Side-chain changes in a minibinder against a Ferrimicrobium DUF2493 protein

The target was a DUF2493 domain-containing protein from Ferrimicrobium, possibly represented by a single domain.

Target sequence: MRVIVCGGRDYRNSDVIRERLTQLQAVEPMAVIVHGAAPGADLLAGHIAGTLGYRVEAYPADWARHGKAAGPIRNHEMFDAGADLVIAFPGGRGAQDMINRAEKAGVRVERIEPKPTETETGQRCE

Starting minibinder sequence: SVEEVLEAIRRRPPESVEERAEVLMRVRSTDEAIEVIMRAFPDMPVEAARQLYAYAASKKAKSLEELEEAMREADEFEERLERLAEERERLRRQ

The two are predicted to dock like this:
Amino acid sequence: MRVIVCGGRDYRNSDVIRERLTQLQAVEPMAVIVHGAAPGADLLAGHIAGTLGYRVEAYPADWARHGKAAGPIRNHEMFDAGADLVIAFPGGRGAQDMINRAEKAGVRVERIEPKPTETETGQRCE
Amino acid sequence: SVEEVLEAIRRRPPESVEERAEVLMRVRSTDEAIEVIMRAFPDMPVEAARQLYAYAASKKAKSLEELEEAMREADEFEERLERLAEERERLRRQ
């Protein structure tokens, strides 16, 4: 099973990431965690997945080769390699291309909602 | 050392994101990373440099705490690169 994780470049809630990946591991112990190596949700999820014992695959965008198209091309490569589930952590715009791809392909998308004291943008946490 | 990293780049230019990240893993500080990027990859957009720095740091991090610190450094990294690029342009005009 291949699970793509995505989310905002500014997402930092590692406790939420750990909780969800721990829950997934109980049901899918052989899942591969796939991420785009972006700052924020991607790199945090990759590290946490590694500590939990998941196999992790990183797909960094190649700006030197593709310029502005690097992100979308990287996302295509991730999806082309196979995806059974997309878990989208908060961060809105950063994950939207991946969510769109999953929906077009009929792949399940699980959107993680911010905690009650947390917002995606424009509000302060307590 | 920055000079050792720059010489390695000259001998075998990194051609992939993974190879560029491995080169940046060799530096010991944010200051050294900035210097390598500005001297070896001067055309790299600041956004790409931030991603590369964060990715290289994630490969080195031994704990979640270290990775979280690297994320904060990556935010400052982008600002510092923008500032240095502006100053270099200003000096070129003199």

All structures and binding outcomes described here were computed, and none was measured.

1. R20S/A54W was predicted to diminish binding, so the starting design remained the incumbent. In binder helix 2, serine gave up the salt bridge from R20 to target D62. In helix 4, tryptophan lay against target P39, as alanine had. Either the lost charge pair or the added bulk could have been responsible.

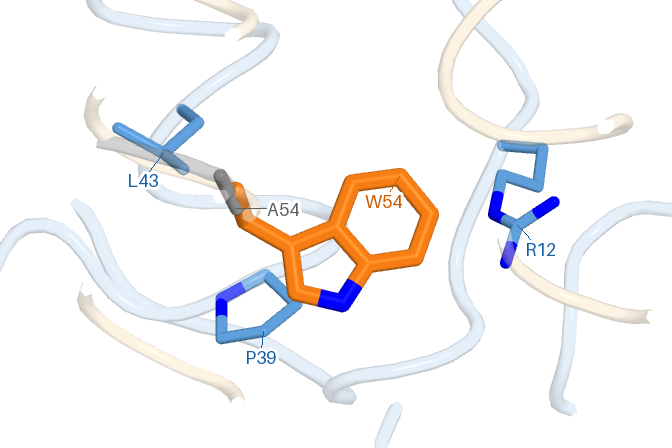
A54W with target R12, P39 and L43, showing the old side chain in gray, the new one in orange and target residues in blue. The close-ups each come from a single predicted structure, whose polar contacts are dashed; the text follows the consensus of the predictions, so the two can differ.

2. M71Y was predicted to diminish binding sharply. In binder helix 5, M71 rested against target R12, P39, L43 and L44. Tyrosine kept these partners and hydrogen-bonded to the backbone of target G40, but binder R50 lost contact with target P39. The rigid ring may have fitted this largely nonpolar patch poorly despite the added bond.

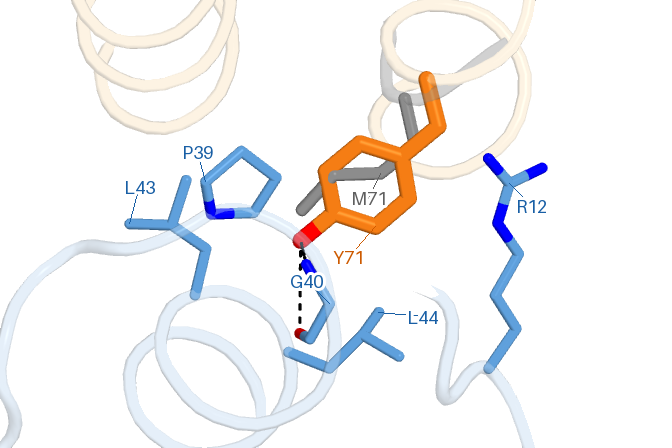
M71Y beside target R12, P39, G40, L43 and L44.

3. For S58W/M71W, the prediction was again greatly diminished binding. In helix 4, S58 had touched only target L43, whereas W58 also reached H35, G46, H47 and A58 and hydrogen-bonded to the L43 backbone. W71 met target G40, L43 and L44 but left R12 and P39. Broader contact thus brought no net benefit, and the tyrosine result suggested that the ring at 71 contributed to the loss.

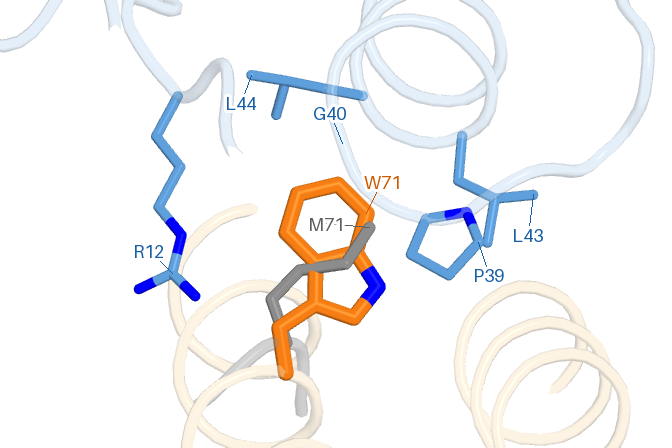
M71W with target R12, P39, G40, L43 and L44.

4. R50D/L67F was predicted to diminish binding. In helix 4, R50 had paired with target D10 and leaned on P39, while lying near the like charges of R9 and R12; aspartate formed a salt bridge with R9 instead. In helix 5, F67 added target L43 to leucine's partners, L44 and H47, but binder L64 no longer nestled against target H47 and I48. The ring may have displaced its neighbor, although neither change was tested alone.

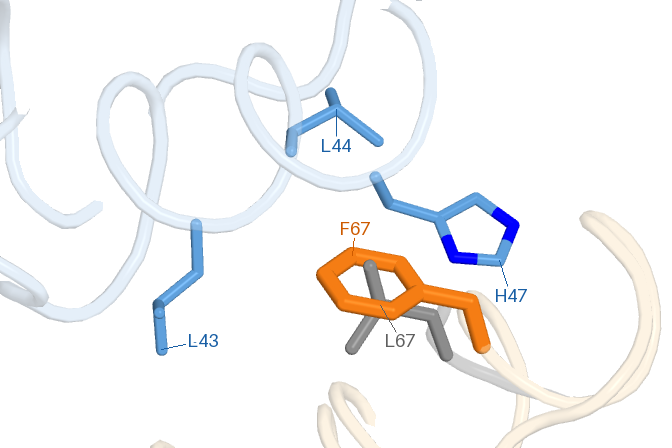
L67F next to target L43, L44 and H47.

5. E78N left predicted binding essentially unchanged and was not kept. This helix 5 glutamate had only grazed target R9, and asparagine had no lasting partner. The acid appeared to contribute little in this design.

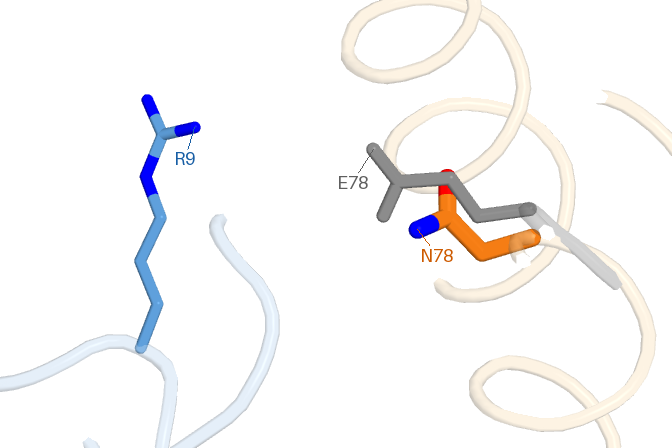
E78N and target R9.

6. The E18Y/L64Y variant was predicted to diminish binding. In helix 2, Y18 settled against target P60, which glutamate had only brushed. In helix 5, L64 had fitted against target S14, H47 and I48, with a backbone hydrogen bond to H47; tyrosine retained only S14, to which it hydrogen-bonded. Losing the fit against H47 and I48 was a plausible, though not isolated, cause.

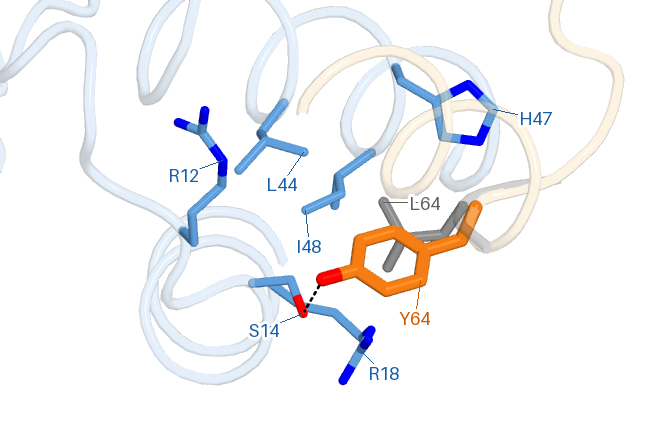
L64Y among target R12, S14, R18, L44, H47 and I48.

7. With R50L/Y55F, both in helix 4, predicted binding stayed about level, and the incumbent was retained. L50 only skimmed target P39, shedding both the salt bridge to D10 and the proximity to R9 and R12, so lost attraction and relieved repulsion may have cancelled. F55 kept tyrosine's contacts with target A37 and P60, though not A58, suggesting that the ring mattered more than the hydroxyl.

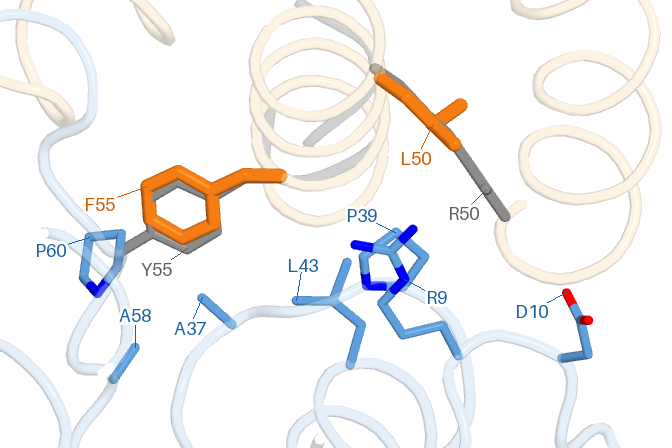
R50L/Y55F with target R9, D10, A37, P39, L43, A58 and P60.

8. R20N made no appreciable difference to predicted binding and was set aside. Asparagine lost the salt bridge to target D62, while binder P45 gained contact with target W63. The bridge therefore seemed dispensable, which shifted suspicion for the first variant's loss toward A54W without proving it.

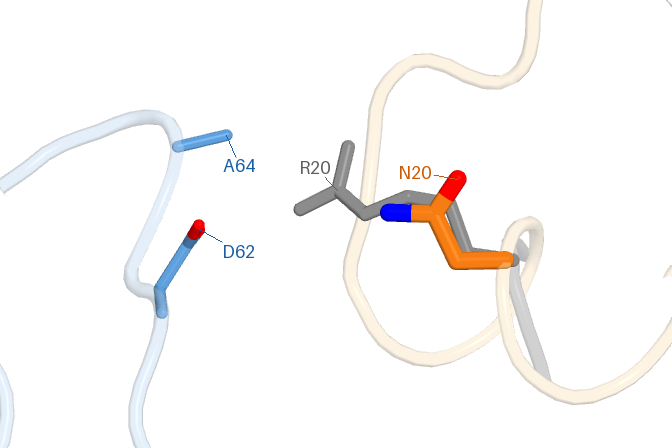
R20N near target D62 and A64.

9. E68R was also predicted to leave binding much as it was, and was not adopted. This helix 5 position kept its hydrogen bond to target S14, and arginine added another to the R12 backbone and a salt bridge to the terminal E126. Meanwhile, binder L64 lost target I48 and binder M71 lost target L43, perhaps offsetting the polar gains.

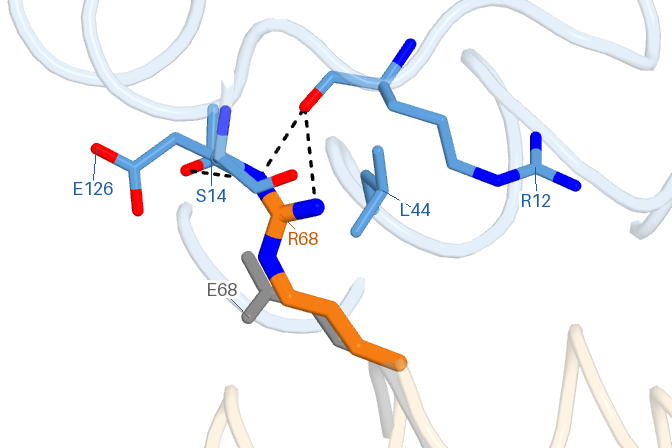
E68R with target R12, S14, L44 and E126.

10. E47S/M71L was predicted to boost binding and became the incumbent. In helix 4, serine gave up glutamate's salt bridge to target R9 and its contact with W63, against which the binder's loop residues M44 and P45 now rested. L71 retained target R12, P39 and L44 but not L43. Compact, branched leucine may have suited the patch better than methionine, but the credit could not be divided between the changes.

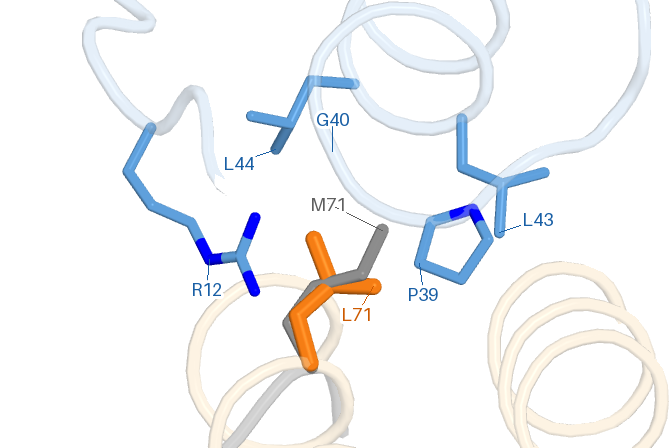
M71L against target R12, P39, G40, L43 and L44.

11. D43F/L71Y was predicted to diminish binding severely. The binder's loop residue D43 had been in marginal contact with target W63, and phenylalanine found no stable partner. Y71 added target L43 and again hydrogen-bonded to the G40 backbone, while binder R50 lost its hold on target D10, P39 and the R9 backbone. The resemblance to M71Y implicated the tyrosine.

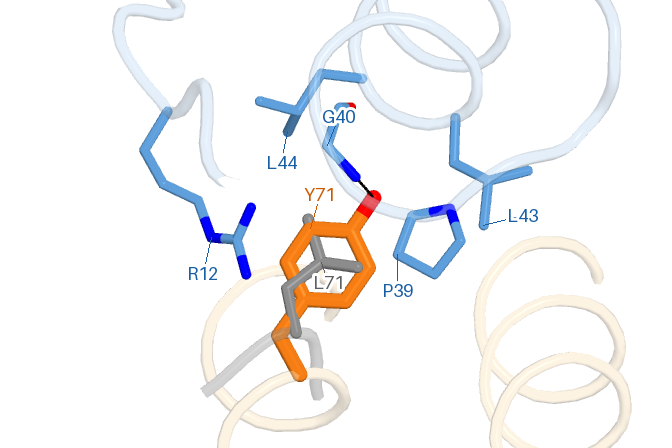
L71Y beside target R12, P39, G40, L43 and L44.

12. On its own, L71N was predicted to diminish binding greatly. Asparagine abandoned target R12, P39 and L44 and only brushed L43, and binder R50 lost its bonds to target D10 and the R9 backbone. This short polar side chain probably covered too little of the patch, so avoiding bulk was not sufficient at position 71.

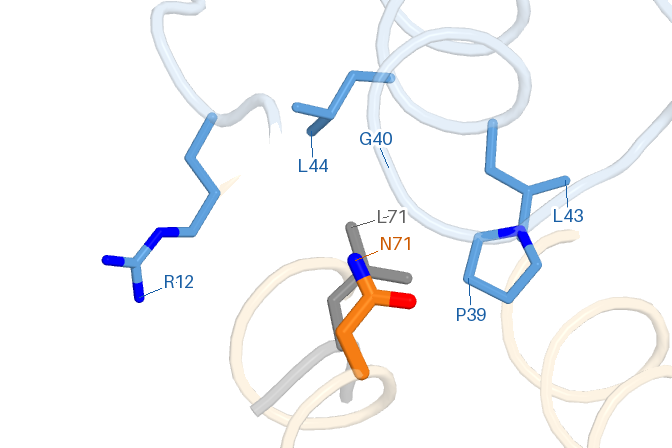
L71N with target R12, P39, G40, L43 and L44.

13. Predicted binding changed little with D43E/R50E, which was not carried forward. E43 lost the faint contact with target W63. E50 only grazed target R9 and P39, forfeiting arginine's bonds to D10 and the R9 backbone, while the backbone of binder S47 hydrogen-bonded to target R9. As with R50L, this mixed-charge loop of the target appeared not to require arginine opposite it.

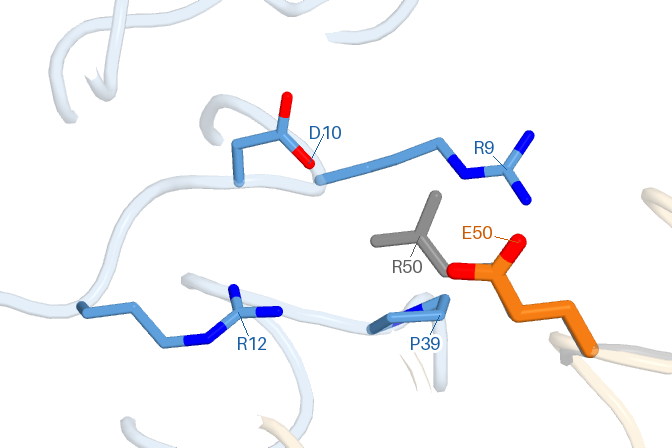
R50E facing target R9, D10, R12 and P39.

14. D75E was predicted to boost binding and joined the incumbent. Both acids at this helix 5 position formed a salt bridge with target R12 and lay near the like charge of D10, while binder L71 now lost contact with target R12. The extra methylene may have allowed better bridge geometry, but the contacts alone did not explain the gain.

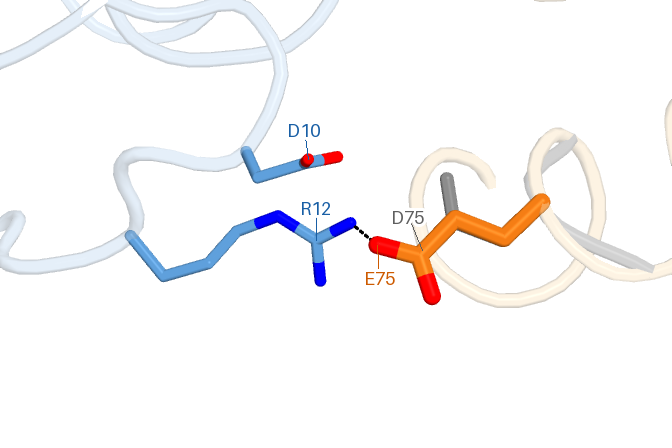
D75E with target D10 and R12.

15. A large drop in binding was predicted for M44G/L71M. Glycine removed the binder loop's contact from M44 to target W63, although binder Q51 gained a hydrogen bond to that tryptophan. M71 kept target P39 but exchanged L44 for L43. A more flexible loop, the reversal of the earlier leucine change, or both could have accounted for the loss.

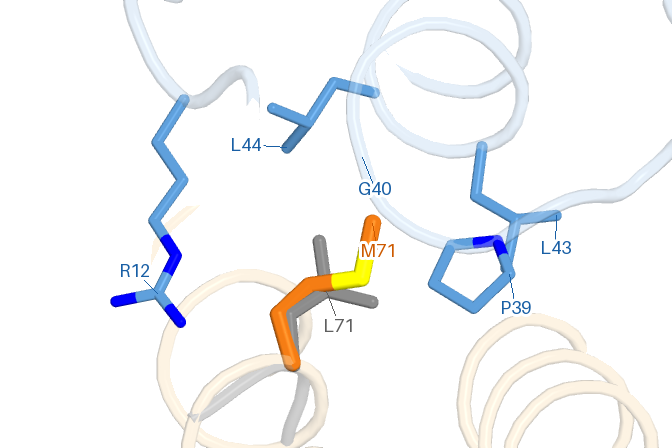
L71M among target R12, P39, G40, L43 and L44.

16. L71E/R72L was predicted to have little net effect on binding, and the incumbent stood. E71 lost target L44 but stayed on P39 and hydrogen-bonded to the G40 backbone. Next to it in helix 5, L72 lay against target R12, which arginine had hardly reached. Glutamate's greater length may have preserved coverage that asparagine could not, or L72 may have compensated; either way, position 71 did not strictly require a nonpolar residue.

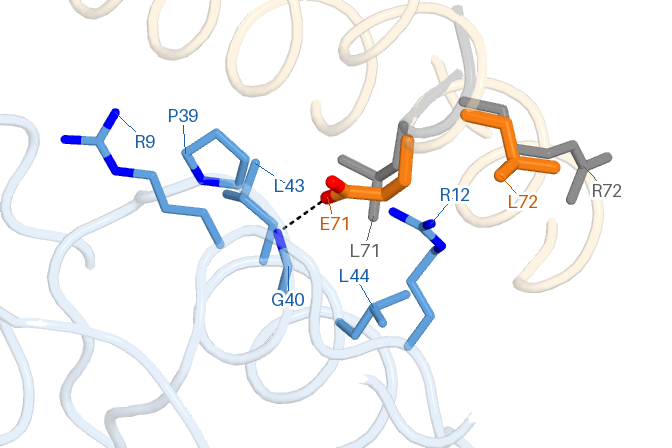
L71E/R72L with target R9, R12, P39, G40, L43 and L44.

17. A49G was predicted to diminish binding. Neither residue made lasting contact with the target, so the contacts offered no explanation. Glycine favors helices less than alanine does and may have loosened helix 4, which carried much of the interface.

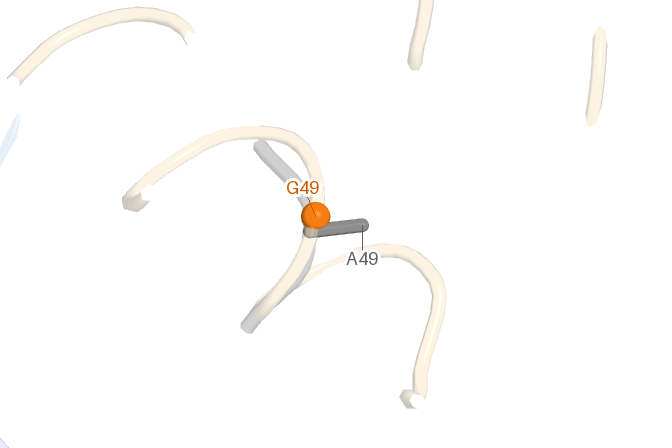
A49G, with no target residue close enough to be drawn.

18. A85M was predicted to boost binding and became the incumbent. Neither alanine nor methionine at this helix 5 position engaged the target steadily. The benefit was presumably indirect, perhaps through packing within the binder, and the contacts did not account for it.

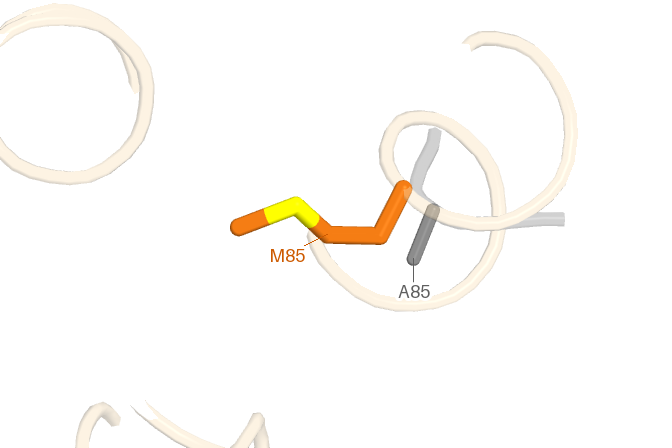
A85M, with no target residue near enough to be shown.

The best design overall carried E47S/M71L/D75E/A85M. It was predicted to bind far better than the starting design, and its interface was modelled with confidence.

Final sequence: SVEEVLEAIRRRPPESVEERAEVLMRVRSTDEAIEVIMRAFPDMPVSAARQLYAYAASKKAKSLEELEEALREAEEFEERLERLMEERERLRRQ

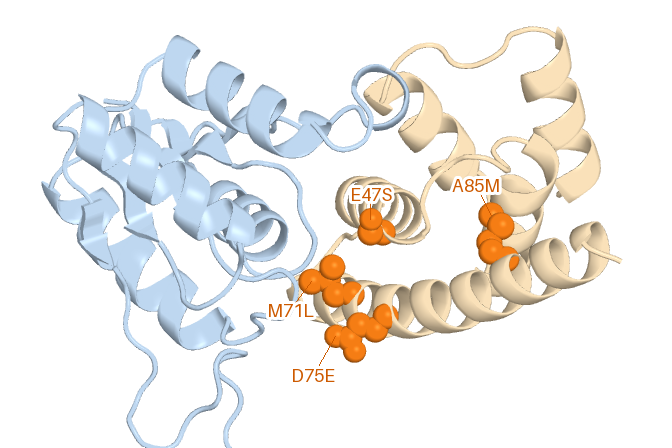
The final complex, with the target in pale blue, the binder in pale orange and the side chains that differ from the start as orange spheres.

The predictions favored a binder that covered the target's nonpolar surface with moderately sized side chains from helices 4 and 5. Binder position 71, over target P39 and L44, was the most clearly sensitive. The best design had leucine there, and glutamate was tolerated alongside R72L, whereas asparagine and every aromatic variant fared much worse. Binder L64 and L67 covered target L44, H47 and I48, and the small A54 and S58 met target P39 and L43. Variants with aromatic rings at these positions all lost ground, though always with a second change. A ring was accommodated at binder position 55, against target A37 and P60, while binder V17 rested on target P60 and binder P45 and A48 on target W63.

Among polar contacts, the predictions favored glutamate over aspartate at binder position 75, opposite target R12. The salt bridges from binder R20 and R50 appeared replaceable, and binder position 68 reached target S14 with either charge. Away from the target, alanine was preferred to glycine at binder position 49, and methionine to alanine at 85. The predictions argued against adding bulk merely to gain contacts, leaving the patch around target P39 uncovered, and placing glycine in helix 4 or possibly in the loop before it.